# Nanobody mutations against ribose-5-phosphate isomerase B

The target is bacterial ribose-5-phosphate isomerase B: MIALGSDHGGFALKQHIKTYLDSRGIAWKDFGCDSTESCDYPDFGAAAAKAVASGECEKGIVVCTTGIGISITANKVKGIRCALCRDVLSAELTRKHNNANMLALAGGFTGPFEAEHIVSAFLDTEFEGGRHERRVNKMMALED

The starting nanobody, numbered sequentially along its chain, is the first template: EVQLVESGGGLVQAGGSLRLSCVASGIIDNLYQMAWYRQPPGNERDWVATILGDLTYYADSVKGRFTVSRDNAKNTLYLQMNSLEPEDTATYYCWDFLRQIWGQGTLVTVSS

This is the structural model for those sequences.
């Protein structure tokens, strides 16, 4: 199950991502916001992030206008490694090297077709482990 | 290599209690983020409870009845299950988030 969250600036792309996930038979849960009316991204970024941190959802995707604020919010939640990705290569590498469990997208700057490719790369790429595990453990120790 | 081994499952009457253990073997630094999941017969695996540093999280269906805890000296994760109901019948698995490994599972059967 994939956790979803957005503010109003990310709402349209989040709705497109739901359609994409449905086409792949991937279950999702939307933690808000549920309209284009103005709302505060920390509320919904944090809700999605907590669901991933607890294990209720295996991964999460969060969207605001630039993706920056919602990614910073998600990373304040213990257990989260949220990567803001603008392209397929960064989505692949953050999975391979950083074991990212959340993806942030820029809803104001990412086309729906490109977002599908970034999401696909994020969901389908496995963590490589090895020396990367040691570095991820050091990263996670900072919040402990 | 790290392996997770669950134990403590069995048959119990409704209203009873069990404590599950999950022992991590191998070289392991800590059990920072660990969870219990359960798979009811013929159903998908459901999240039950998580320990994350000093934080704990519970599924609504078990909140107030189940307690997750950890003993780092023994590399062991626990699930204390009280006020058991027939709906709690499942195979219980432990999960290590950072290492992405499952245990083998332990069966809990709650009779009415």

All structures and binding outcomes here are computed predictions, not measurements.

## N to S at position 30, R to K at position 99

The binder's N30 has no steady target contact, and its R99 grazes target E133. Would serine and lysine in their places disrupt binding?

No, predicted binding improves, and this mutant becomes the template. K99 forms a salt bridge with E133, while S30 still has no steady partner. The charge pair is the likelier cause, though neither mutation is tested alone.

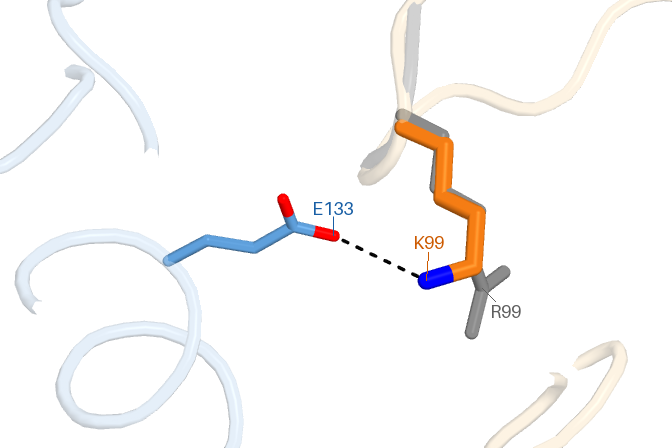
R to K at position 99 beside target E133, with the old side chain gray, the new one orange and the target blue. Each close-up shows one of several predicted models, with close polar atoms joined by dashes; the text goes by what most predictions agree on, which may be fewer bonds.

## Y to R at position 57, L to F at position 98

Binder Y57 rests against target S54, and binder L98 brushes target R81, N99, N137 and M140. What is expected from arginine at 57 with phenylalanine at 98?

Binding is likely to be severely impaired, so the template stays. No reliable complex emerges. Losing the flat ring at 57 or crowding the target at 98 could be responsible.

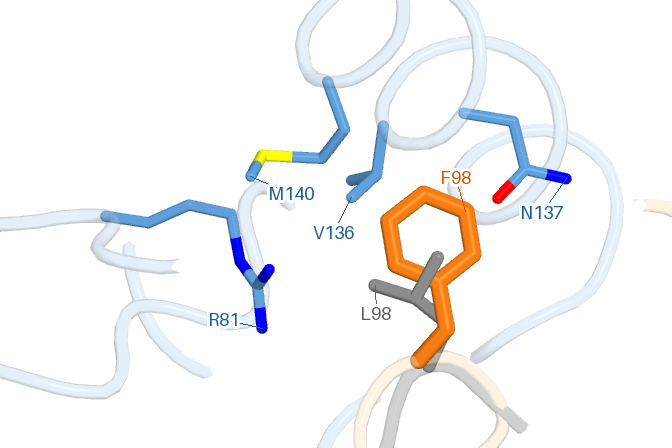
L to F at position 98, with target R81, V136, N137 and M140.

## D to S at position 29, F to L at position 97

Binder D29 hydrogen-bonds to target N137, while binder F97 lies against target S54 and G55. Does serine at 29 with leucine at 97 compromise binding?

Yes, the prediction is far worse, and both mutations are dropped. The nanobody cannot be placed with confidence. Serine may be too short to reach N137, or leucine may cover the surface less well than a ring.

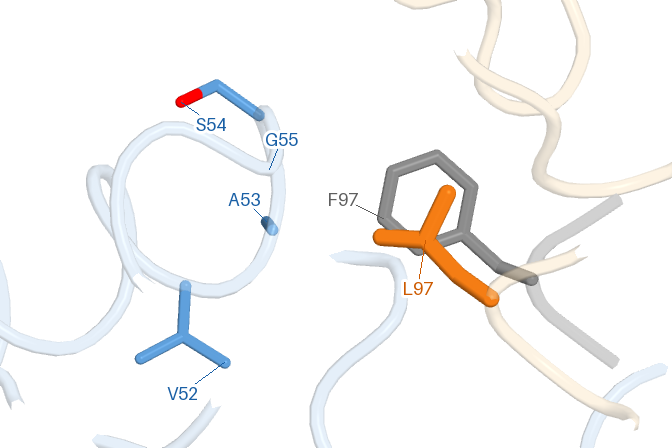
F to L at position 97, with target V52, A53, S54 and G55.

## Q to R at position 100

Binder Q100, in CDR3, only skims target N99 and F127. Does arginine here tighten or loosen the modelled complex?

It tightens the modelled complex and joins the template. R100 makes a salt bridge with target E126 and lies against F127, although binder F97 loses its packing against target S54. A long, positive side chain plausibly suits an aromatic ring with an acidic neighbor.

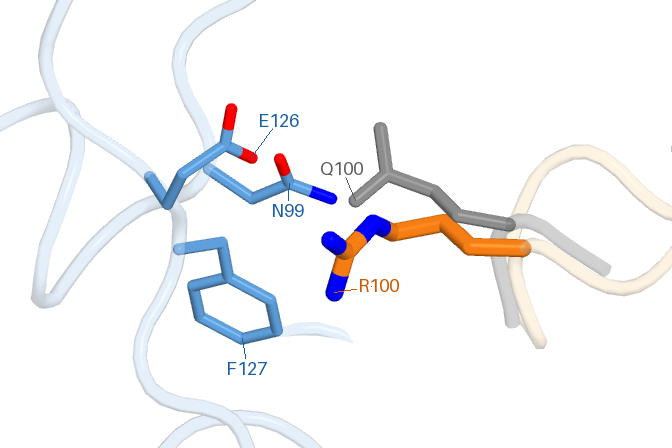
Q to R at position 100, with target N99, E126 and F127.

## Y to F at position 32, F to Q at position 97

Binder Y32 hydrogen-bonds to target E143 and sits against E143 and D144, while binder F97 touches target G55. Would ordering phenylalanine at 32 with glutamine at 97 give me a better binder?

No, a much worse one is predicted, with no dependable binding pose, so the template stands. Position 32 loses its hydroxyl and position 97 trades a ring for a polar amide. Either could matter.

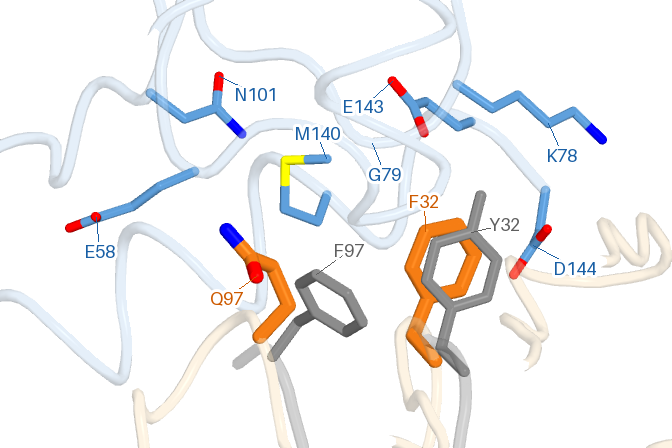
Y to F at position 32 and F to Q at position 97, with target residues including K78, M140, E143 and D144.

## Y to L at position 32, F to Y at position 97

The template's Y32 meets target E143 and D144, and its F97 meets target G55. Would leucine at 32 with tyrosine at 97 disrupt binding?

Yes, predicted binding is badly disrupted, and the mutant is set aside. Its placement is uncertain. Leucine cannot hydrogen-bond to E143 through its side chain, and an added hydroxyl at 97 may fit poorly, but the effects cannot be separated.

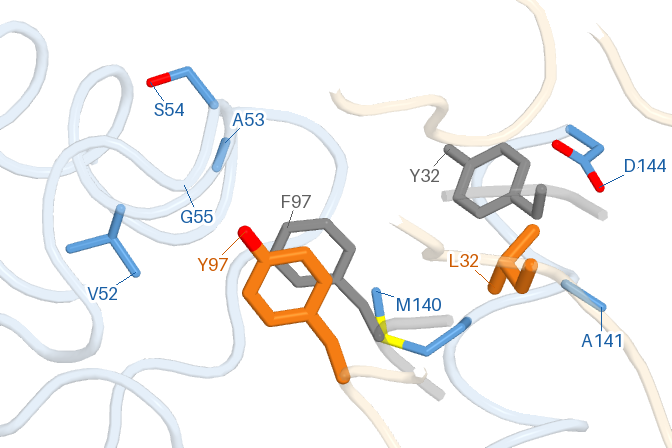
Y to L at position 32 and F to Y at position 97, with target residues including S54, G55, M140 and D144.

## D to H at position 29, F to T at position 97

Binder D29 now only grazes target N137, while binder F97 rests on target G55. How should histidine at 29 with threonine at 97 compare with the template?

It is expected to bind far less well, and the template is kept. No trustworthy pose is found. Small, polar threonine may leave G55 uncovered, though histidine could also contribute.

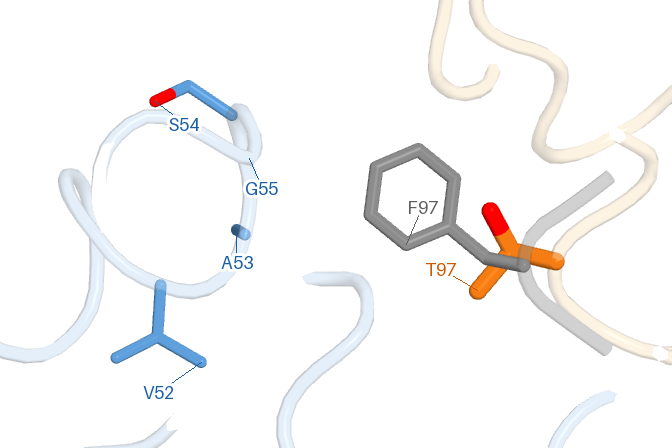
F to T at position 97, with target V52, A53, S54 and G55.

## Y to F at position 32, L to Q at position 52

Binder Y32 hydrogen-bonds to target E143, and binder L52, in CDR2, lies against K78 and G79 in a target loop. Does phenylalanine at 32 with glutamine at 52 compromise binding?

Yes, severely in the prediction, and neither is retained. The model settles on no convincing complex. The missing hydroxyl is again a suspect, as is a polar amide where leucine provides nonpolar packing.

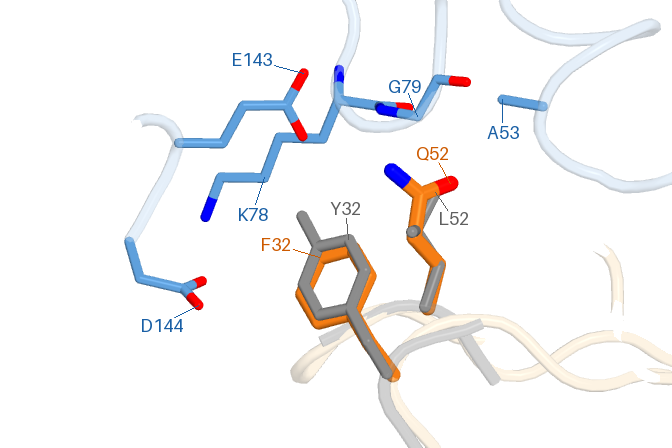
Y to F at position 32 and L to Q at position 52, with target A53, K78, G79, E143 and D144.

## R to A at position 100

Binder R100 pairs with target E126 and leans on target F127. In the model, does alanine here tighten or loosen the complex?

It greatly loosens the modelled complex, so arginine stays. The binding pose becomes unreliable. This lone mutation shows that the position matters, probably because a methyl group offers neither arginine's reach nor its charge.

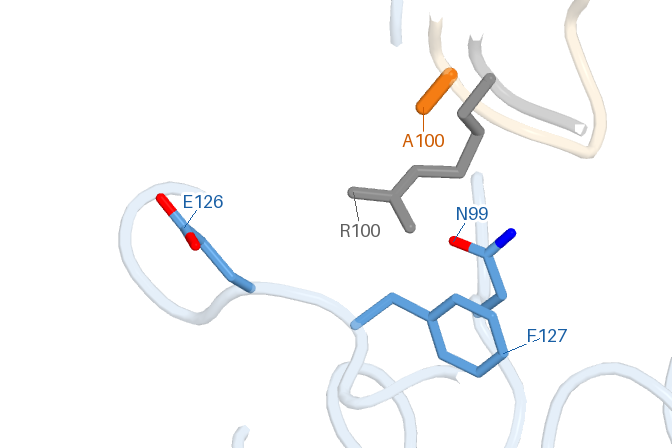
R to A at position 100, with target N99, E126 and F127.

## Y to V at position 32, L to I at position 52

Binder Y32 engages target E143 and D144, and binder L52 covers target K78 and G79. Would ordering valine at 32 with isoleucine at 52 give me a better binder?

No, a worse one is predicted, and the template is unchanged. V32 has no steady target contact, while I52 keeps K78 but not G79. Losing tyrosine's reach and hydrogen bond is a plausible cause, though this mutant alone cannot establish that.

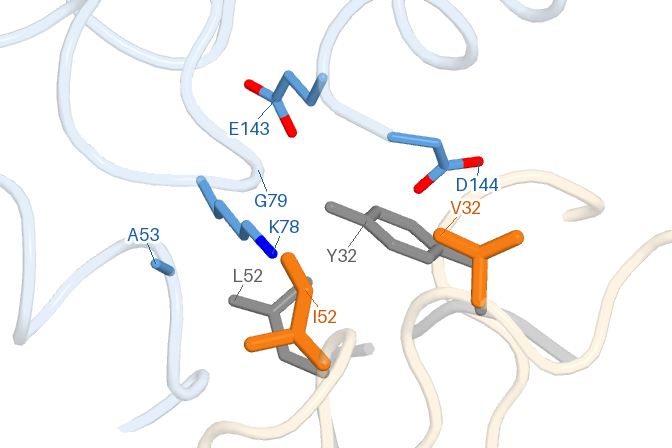
Y to V at position 32 and L to I at position 52, with target A53, K78, G79, E143 and D144.

## L to I at positions 52 and 55

Binder L52 rests on target K78 and G79, while its CDR2 neighbor L55 just brushes K78. Would isoleucine at both positions disrupt binding?

No, it enhances predicted binding, and both mutations enter the template. I52 sits against target A53 and K78, and I55 also meets K78. Elsewhere, binder Y57 gains target K50 and binder F97 regains target S54. Branching nearer the backbone may fit better around the hydrocarbon stem of K78. Neither mutation earns sole credit, but the result points toward V32 as the previous mutant's problem.

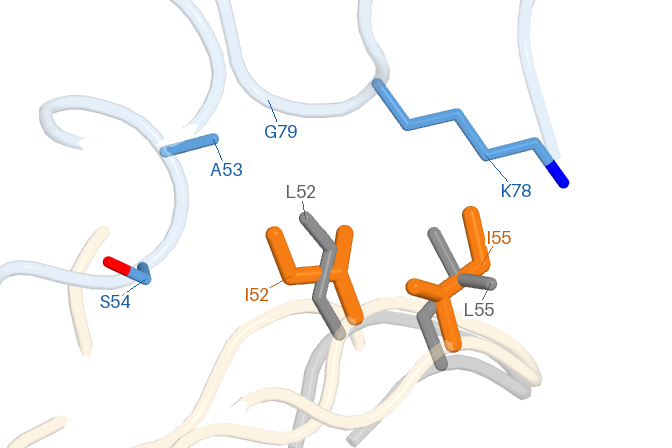
L to I at positions 52 and 55, with target A53, S54, K78 and G79.

## Y to D at position 57

Binder Y57 now lies across K50 and S54 on a target helix. What outcome is expected from aspartate here?

Binding is likely to be greatly impaired, so tyrosine remains. No credible pose emerges, even though an acid could in principle pair with K50. This surface appears to need the ring's broad packing more than an opposite charge.

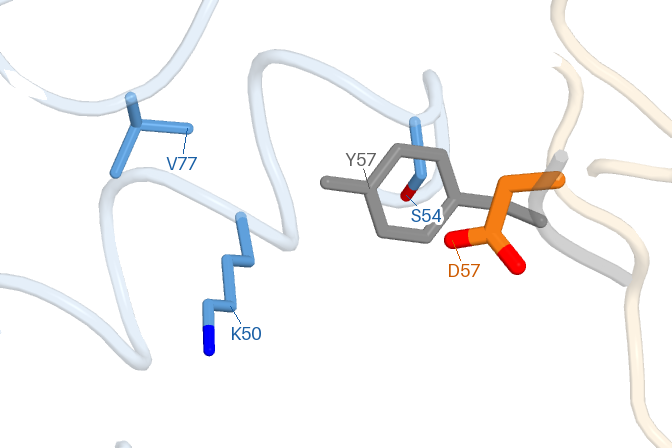
Y to D at position 57, with target K50, S54 and V77.

## Y to S at position 57, F to L at position 97

Binder Y57 covers target K50 and S54, and binder F97 covers target S54 and G55. Does serine at 57 with leucine at 97 compromise binding?

Yes, predicted binding falls sharply, and the template holds. The mutant has no well-defined placement. Removing both rings probably strips packing from around S54, though the share of each is unknown.

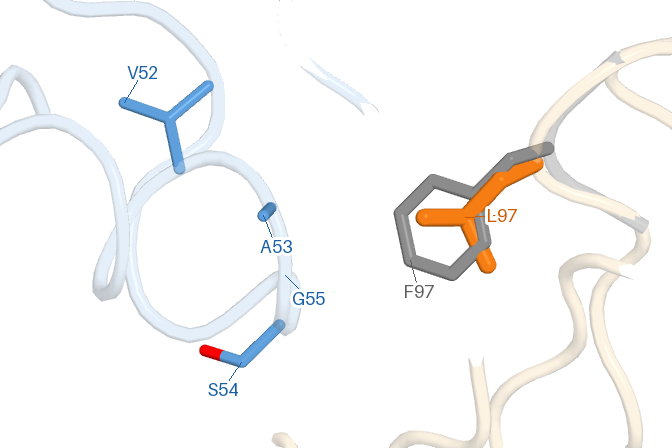
F to L at position 97, with the mutant laid onto the template's pose beside target V52, A53, S54 and G55.

## K to H at position 99, R to L at position 100

In the current template, K99 only grazes target E133 and R100 rests on target F127, with neither showing its earlier salt bridge. Does histidine at 99 with leucine at 100 tighten or loosen the modelled complex?

It loosens the modelled complex and is not carried forward. H99 still grazes E133 and L100 still meets F127, so the contacts do not explain the decline. Reduced positive charge near target E126 and E133 is one possibility.

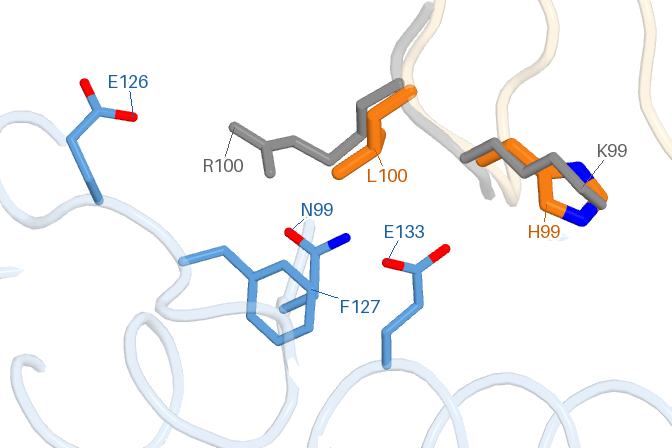
K to H at position 99 and R to L at position 100, with target N99, E126, F127 and E133.

## I to W at position 52

Binder I52 nestles against target A53 and K78. Would ordering the tryptophan mutant give me a better binder?

No, the model predicts a far worse one and cannot place it reliably, so isoleucine stays. The large indole is probably too bulky for the space between the target's helix and loop.

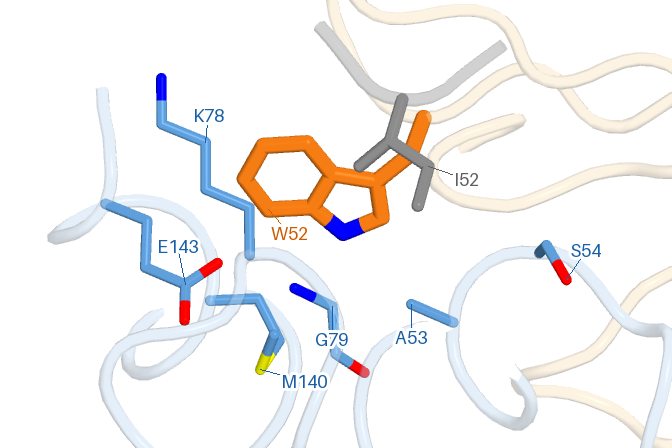
I to W at position 52, with target residues including A53, S54, K78 and G79.

## I to V at position 52, Y to E at position 57

Binder I52 touches target A53 and K78, and binder Y57 touches target K50 and S54. Would valine at 52 with glutamate at 57 disrupt binding?

Yes, predicted binding is heavily disrupted, and the template is retained. V52 keeps only K78, and E57 only S54. Binder L98 loses its packing against target M140, although binder K99 regains its salt bridge with target E133. The thinner packing seems to outweigh that recovered charge pair.

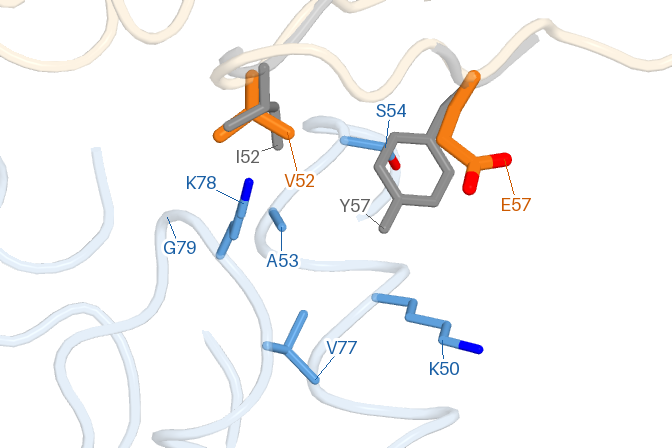
I to V at position 52 and Y to E at position 57, with target residues including K50, A53, S54 and K78.

## What does this target want from a binder?

The best design carries N to S at position 30, L to I at positions 52 and 55, R to K at position 99 and Q to R at position 100. Its interface is confidently modelled, and it is predicted to bind far better than the start.

Its sequence is: EVQLVESGGGLVQAGGSLRLSCVASGIIDSLYQMAWYRQPPGNERDWVATIIGDITYYADSVKGRFTVSRDNAKNTLYLQMNSLEPEDTATYYCWDFLKRIWGQGTLVTVSS

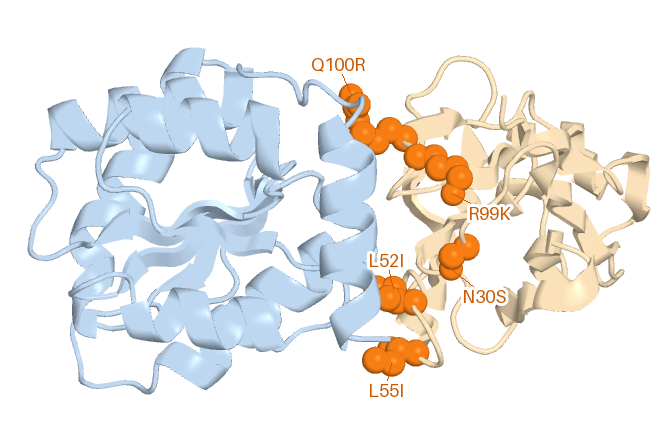
The final complex, with the target pale blue, the binder pale orange and side chains that differ from the start as orange spheres.

The predictions favor a binder that wraps the target's A53, S54 and G55 at the end of a helix. Binder Q33, Y37, W47 and T50, never mutated here, hydrogen-bond to that backbone, while the rings of Y57 and F97 lie against the same stretch. Medium-sized nonpolar side chains at binder positions 52 and 55, best as a pair of isoleucines, suit target K78.

Around this core, the model favors binder tyrosine at 32 for hydrogen bonding to target E143, leucine at 98 against target M140, and arginine at 100 against target F127. Positive charge at 99 and 100 appears useful, although the salt bridges come and go.

The clearest things to avoid, each predicted to be very costly alone, are tryptophan at 52, aspartate at 57 and alanine at 100. Every mutant that replaces binder Y32 or F97 also fares worse, always alongside another mutation, so the predictions favor keeping both without isolating the value of either.